The target was a beta-hydroxyacyl-ACP dehydratase from Verrucomicrobiota, a type of enzyme used in fatty acid synthesis.

Target sequence: MQQQPLTPHGPGFSFMDTAELAAPDTGGRPRAVATLHLDPARPFFADHFPGRPLMPGVLMIEAAAQAAGWLWAVAAASPAAAGAPRELHLAAVQAFRFHSPALPGETLRIEVTLDKELGPRAQFTATLRVGDRLVAEGSIALSRPE

The starting binder was a 65-residue minibinder: SKEESKEEQARVLAEKNEDYEEFLKSDEGQLKAVLFLRAAASAGVSFEEAHKLYLEWLPKEIAKQ

Here is the predicted structure of the unmutated complex.
């Protein structure tokens, strides 16, 4: 067992520095907030793009998926799920939109809400912000192998 | 210089950001992009190498249409 990684991916693929439960929304849906400091030394800034570093949209979706996976594991409230992250598949991305860039030195705040859970599948809404600035938002579905 | 060709390619990709944004606006494009990056990362290469493979793959995938 590796030390408690936030995802089952190999080293260097963690896109969350912190994750905490947040107050449920008015409908009682579980929520979490993750943060990610965009250290200017992160390798993706060198490649995307030289002279104009910004966080790739694909990594914003991955960060949202990782935060959603963390929330799902914690919200399951099952003793069996409390230990290590399960292998989770990204089953769908829906209406994920990018409103402004995320730049080196900024801290990305990733808020996810568990909208519904249907057997081995769960649907989440995500918003990504830097301060009050909306960077990205969308919906994703994760599934457990079955 | 010979390093300019790789940096020029990266600049060309950035200048064609409109094409990337169109591909990455679709649900299918976004899913495909994330799955490619996850697959590359699972092949045992560093994240830096996986991301470079993604940046090489993306314009080719867009061109296939």
């Amino acid at each position: 067992m590796q030390q408690q990684p936030l995802t089952p991916h190999g080293p260097g693929f963690s896109f969350m520095d912190t994750a905490e439960l947040a107050a449920p929304d008015t409908g009682g849906r579980p929520r979490a907030v993750a943060t990610l400091h965009l250290d200017p030394a992160r390798p993706f800034f060198a490649d995307h793009f030289p002279g104009r570093p910004l966080m790739p949209g694909v990594l914003m979706i991955e960060a949202a998926a990782q935060a959603a996976g963390w929330l799902w594991a914690v919200a399951a409230a099952s003793p069996a799920a409390a230990g290590a992250p399960r292998e989770l598949h990204l089953a769908a991305v829906q209406a994920f939109r990018f409103h402004s860039p995320a730049l080196p030195g900024e801290t990305l705040r990733i808020e996810v809400t568990l909208d519904k859970e249907l057997g081995p599948r769960a649907q989440f809404t995500a918003t990504l912000r830097v301060g009050d600035r909306l960077v990205a938002e969308g919906s994703i579905a994760l599934s457990r192998p079955e | 210089s010979k390093e300019e060709s790789k940096e020029e390619q990266a600049r060309v990709l950035a200048e064609k950001n409109e094409d990337y944004e169109e591909f990455l606006k679709s649900d299918e494009g976004q899913l495909k992009a994330v799955l490619f990056l996850r697959a590359a990362a699972s092949a045992g290469v560093s994240f830096e190498e996986a991301h470079k493979l993604y940046l090489e793959w993306l314009p080719k995938e867009i061109a296939k249409q």

The target's site combined a hydrophobic patch (F13, F44, V58, L59 and I61), a stretch of strand from H89 to Q94, and the acidic residues D47 and E62. The binder faced it mainly with its second and third helices. Each round made one mutation in the template, the best design up to that point. All structures and binding changes came from a computer model that scored predicted interfaces, and none was measured.

## Round 1: position 37

The first mutation was L to I at position 37, where the leucine lay against the target's F13, V58 and L59. The variant scored level with the template and was not kept. Isoleucine held V58 and L59 but lost F13, suggesting some tolerance for a differently shaped hydrophobic residue.

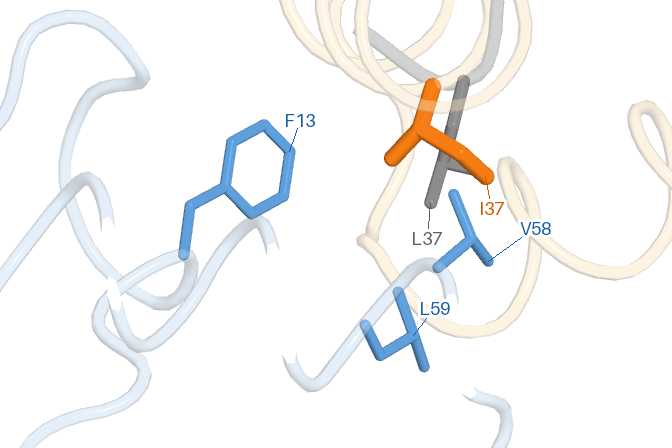
L to I at position 37 beside the target's F13, V58 and L59, with the old side chain gray, the new one orange and target residues blue. Dashes in these pictures mark polar contacts in a single prediction; only those that persist from model to model count as bonds in the text.

## Round 2: position 30

The binder's Q30 touched the target's I61, V93 and F96 and hydrogen-bonded to the F96 backbone. Changing Q to V at position 30 was predicted to diminish binding. Valine retained I61 and V93 but lost F96. It probably fell short because it had neither the reach nor the amide for that bond.

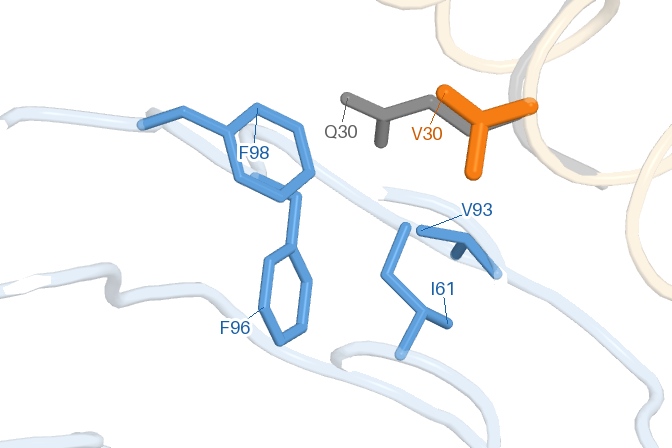
Q to V at position 30, with the target's I61, V93, F96 and F98.

## Round 3: position 51

Next came H to F at position 51, in the third helix, where histidine touched the target's F44. This design scored above the template and replaced it. Phenylalanine reached the target's F44, D47, H48, P56 and L59, while the binder's K52 gained a salt bridge to D47. The larger, nonpolar ring likely filled this recess better.

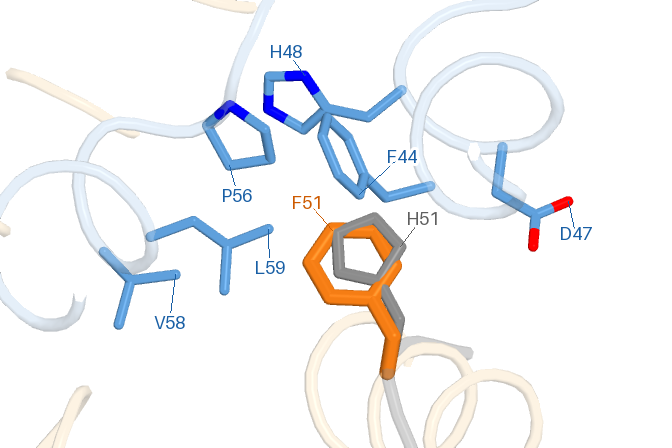
H to F at position 51 among the target's F44, D47, H48, P56 and L59.

## Round 4: position 27

Mutating D to I at position 27 replaced an aspartate that rested on the target's V93 and Q94 and hydrogen-bonded to the A95 backbone. The result scored below the template. Isoleucine only grazed V93 and A95, and its side chain could not hydrogen-bond, which plausibly left that backbone without a partner.

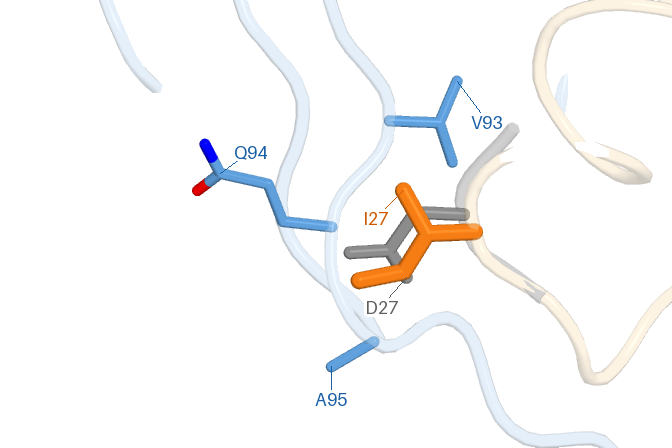
D to I at position 27, with the target's V93, Q94 and A95.

## Round 5: position 54

The binder's Y54 leaned on the target's V58. A change of Y to K at position 54 was predicted to diminish binding. Lysine found no lasting partner, and several contacts elsewhere disappeared. A flexible, charged chain was probably a poor cover for the hydrophobic V58.

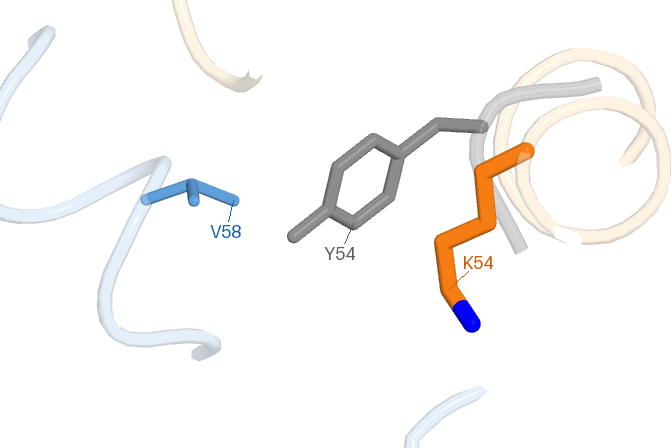
Y to K at position 54, with the target's V58.

## Round 6: position 16

In the first helix, K to L at position 16 replaced a lysine with no stable target contact. Predicted binding was essentially unchanged, so the template stayed. Leucine also remained clear of the target, apparently leaving it nothing to bury itself against.

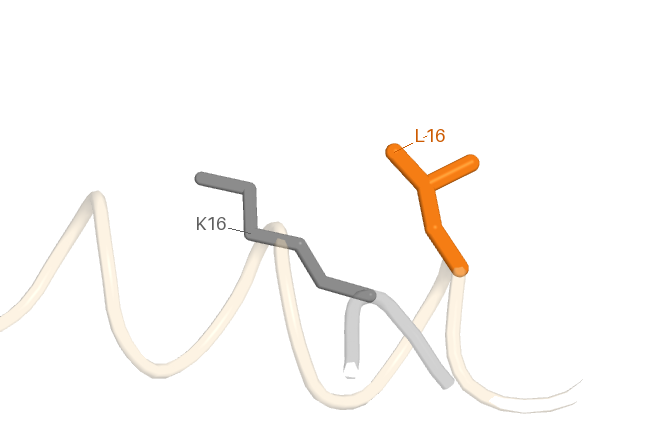
K to L at position 16, with the old binder overlaid on the new pose and no target residue near enough to draw.

## Round 7: position 35

The mutation L to W at position 35 enlarged a residue that only brushed the target's L90. It scored on a par with the template and was set aside. Tryptophan met the target's H89 and hydrogen-bonded to the L90 backbone, and the binder's R38 gained a salt bridge to the target's E87. Why these additions brought no benefit was unclear.

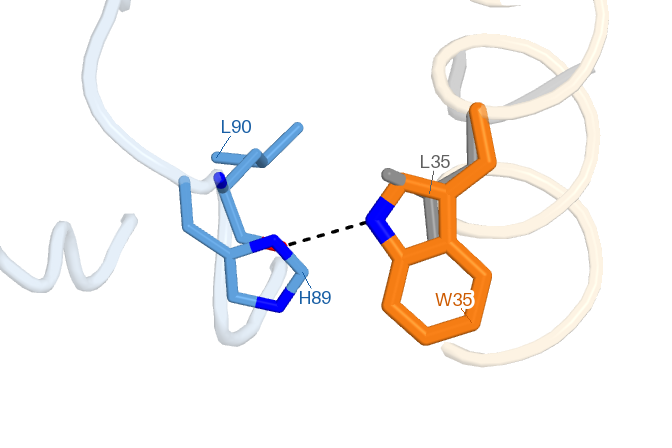
L to W at position 35, with the target's H89 and L90.

## Round 8: position 34

The binder's V34 sat among the target's V58, I61 and L90. With V to L at position 34, the design scored below the template. Leucine kept those neighbors and added E62, but the binder's L31 lost the target's A91. The extra bulk may have crowded an already filled space.

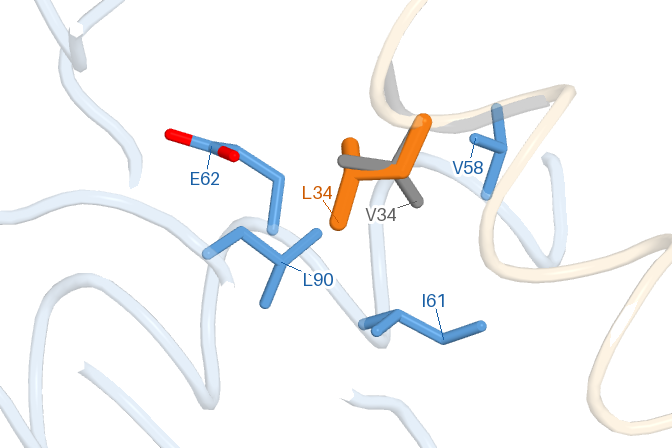
V to L at position 34, with the target's V58, I61, E62 and L90.

## Round 9: position 16

This round tried K to Q at position 16, again replacing the lysine that lacked a regular target partner. The variant scored about the same as the template and was not adopted. Glutamine, like leucine, made no persistent contact, consistent with a position outside the interface.

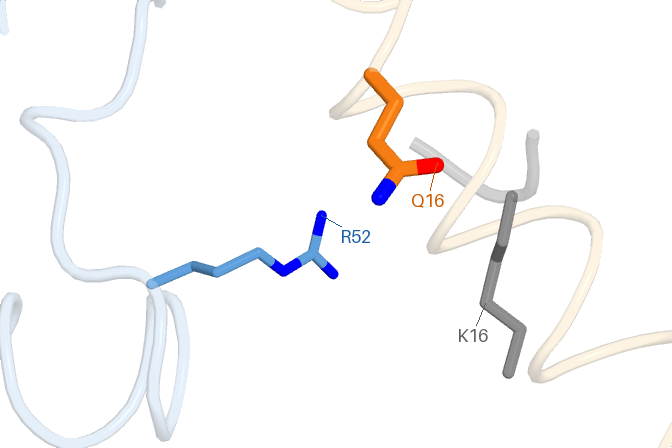
K to Q at position 16, with the old binder overlaid on the new pose and the target's R52 drawn.

## Round 10: position 41

In the template's second helix, A41 touched the target's H9. The mutation A to L at position 41 was predicted to boost binding, and this design became the template. Leucine settled against the target's F13, and the binder's F47 picked up the target's P43. A larger hydrophobic side chain probably covered the F13 ring better.

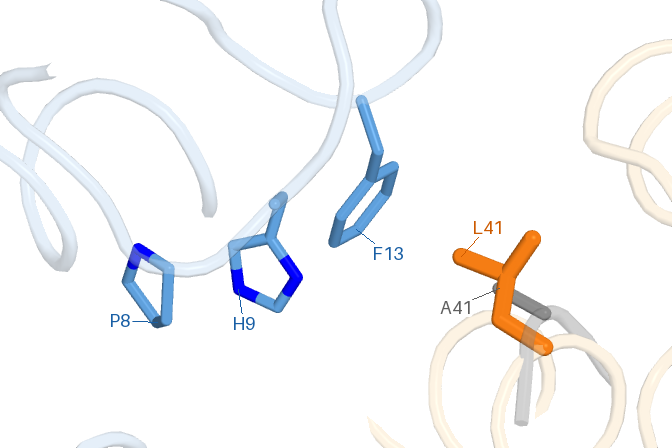
A to L at position 41, with the target's P8, H9 and F13.

## Round 11: position 51

Changing F to Y at position 51 added a hydroxyl to the ring nestled against the target's F44, D47, H48 and P56. The design scored far below the template. Tyrosine kept only D47 and P56, and the binder's K52 lost its salt bridge. Together with the histidine result, this suggested a recess that favored a wholly nonpolar ring.

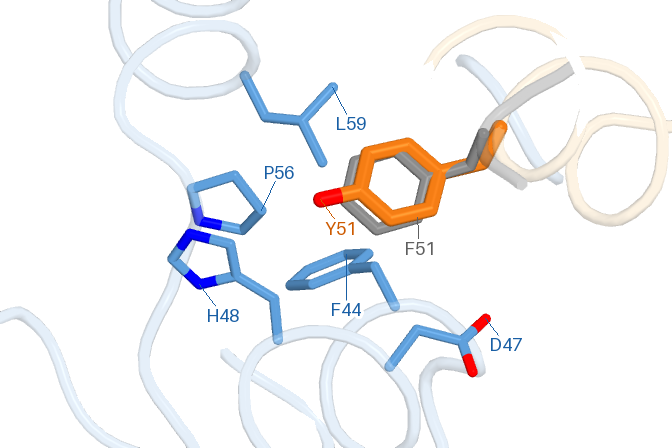
F to Y at position 51, with the target's F44, D47, H48, P56 and L59.

## Round 12: position 41

The mutation L to V at position 41 shortened the side chain resting on the target's F13. Predicted binding held about steady, and leucine stayed in the template. Valine still reached F13, although the binder's F47 lost the target's P43. Covering F13 therefore seemed the likelier source of the earlier gain.

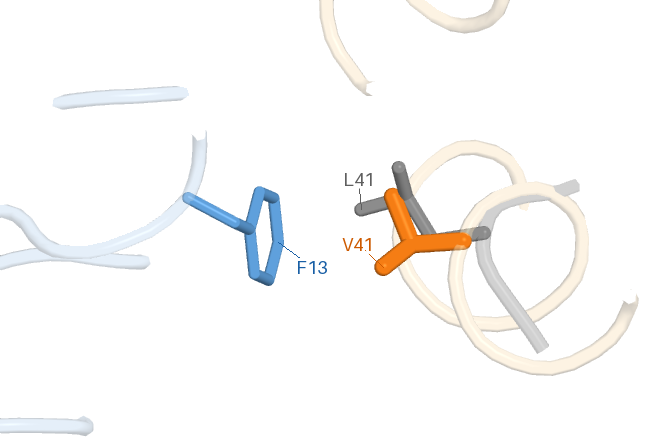
L to V at position 41, with the target's F13.

## Round 13: position 38

The binder's R38 formed a salt bridge with the target's E62, hydrogen-bonded to the L88 backbone and lay against F13. Reversing its charge, R to E at position 38, was predicted to diminish binding sharply. Glutamate lost those interactions and placed a negative charge beside E62, probably turning attraction into repulsion.

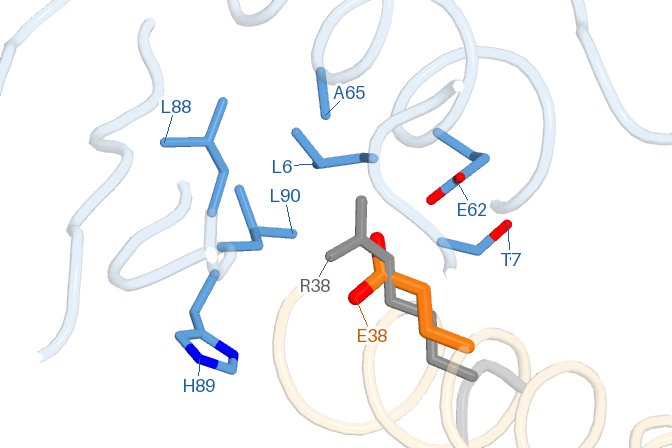
R to E at position 38, with target residues including E62, A65, L88 and L90.

## Round 14: position 34

The mutation V to I at position 34 added one carbon to the valine enclosed by the target's V58, I61 and L90. It scored far below the template. Isoleucine traded I61 for E62, and the binder's L31, F47 and F51 lost contact with the target's A91, P43 and D47, respectively. Even slight extra bulk appeared to disturb how both helices sat.

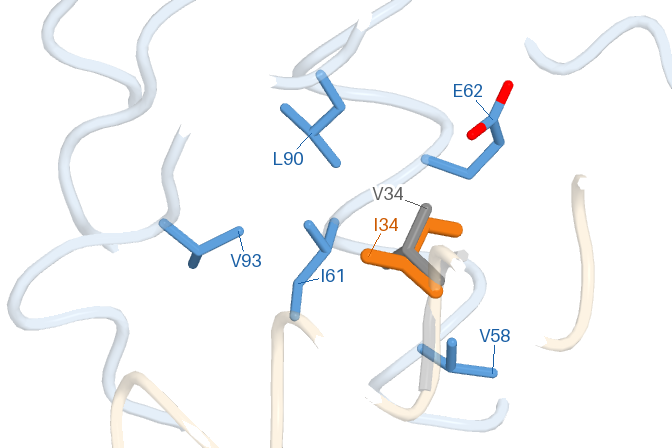
V to I at position 34, with the target's V58, I61, E62, L90 and V93.

## Round 15: position 34

The same valine, between the target's V58, I61 and L90, was next changed from V to Y at position 34. A large drop in binding was predicted. Tyrosine hydrogen-bonded to the target's E62 but left V58, and the binder shifted, pulling its L31 off the target's L90, A91 and A92. As with leucine and isoleucine, lack of room was the likely problem.

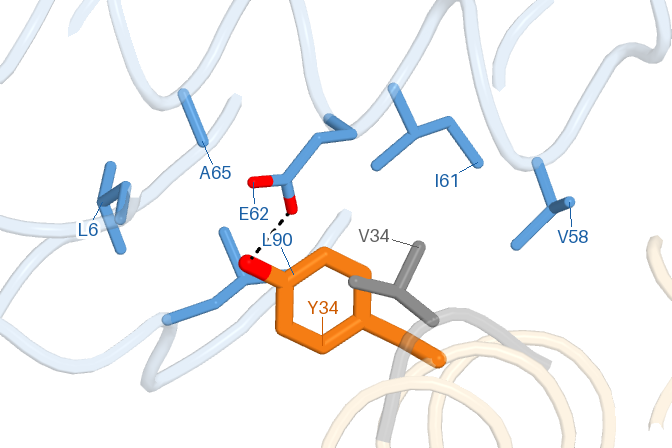
V to Y at position 34, with target residues including V58, I61, E62 and L90.

## Round 16: position 15

In the first helix, E to Q at position 15 neutralized a glutamate that only skimmed the target's R52. The variant scored below the template. Glutamine had no consistent target contact. A loss of longer-range attraction to R52 was possible, though the contacts alone did not explain the result.

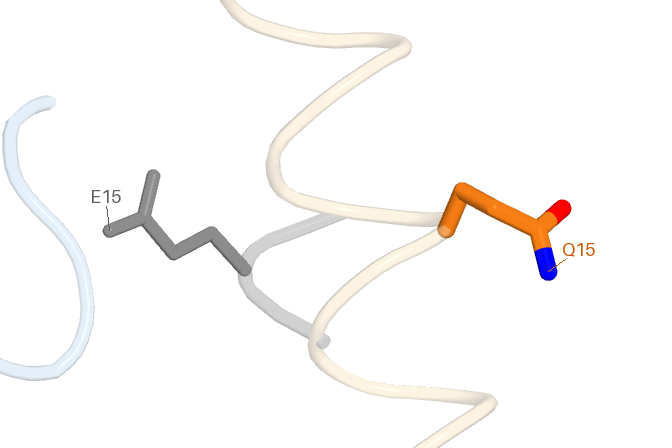
E to Q at position 15, with the old binder overlaid on the new pose and no target residue near enough to draw.

## Round 17: position 55

The binder's L55 rested on the target's D47. The mutation L to Y at position 55 was predicted to diminish binding greatly. Tyrosine hydrogen-bonded to the target's H48, but the binder's F51 lost D47 and H48, and K52 lost its salt bridge. The bulky ring probably made its own contacts at its neighbors' expense.

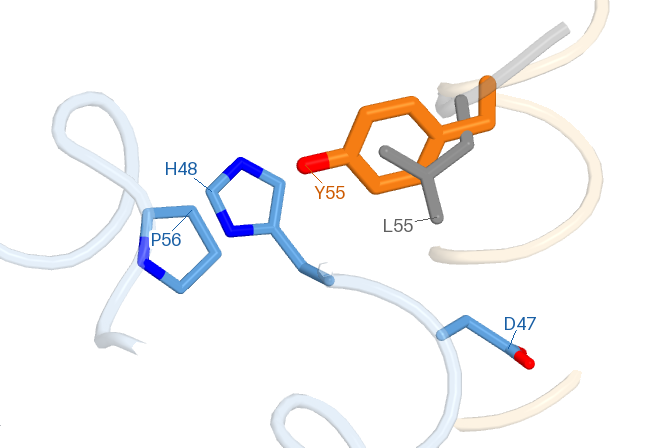
L to Y at position 55, with the target's D47, H48 and P56.

## The best design

The best design carried two mutations, H to F at position 51 and A to L at position 41. It scored far above the starting binder, and its interface was predicted with confidence.

Final sequence: SKEESKEEQARVLAEKNEDYEEFLKSDEGQLKAVLFLRAALSAGVSFEEAFKLYLEWLPKEIAKQ

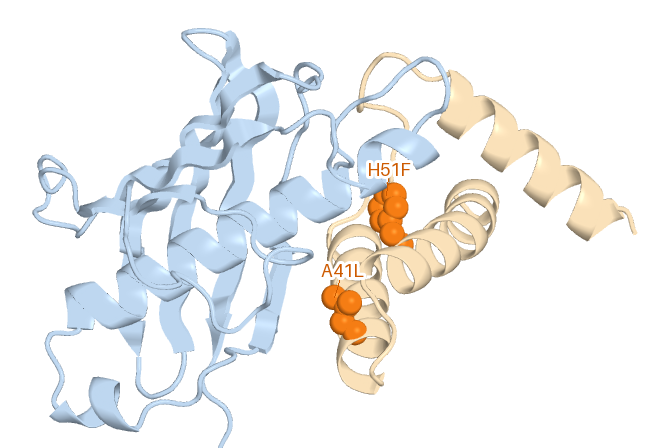
The final complex, with the target pale blue, the binder pale orange and the side chains that differ from the start as orange spheres.

## What the predictions favored

The predictions favored hydrophobic side chains sized to their spaces. On the binder, that meant phenylalanine at 51 beside the target's F44 and P56, leucine or valine at 41 against F13, and a compact valine at 34 among V58, I61 and L90. Tyrosine suited 54, over V58, and leucine suited 55, while 37 accepted leucine or isoleucine. The binder's Y20, F23, L31 and F47 also contacted the target broadly but were never varied.

Polar residues were favored where the target offered a partner: the binder's D27 and Q30 for the A95 and F96 backbone, and R38 for E62. Glutamate was also preferred to glutamine at 15, whereas the mutations at 16 and 35 made little difference.

The predictions argued against extra bulk at 34, tyrosine at 51 or 55, lysine at 54, negative charge at 38, and giving up the backbone hydrogen bonds at 27 and 30. A new hydrogen bond did not compensate when it came at the cost of existing packing.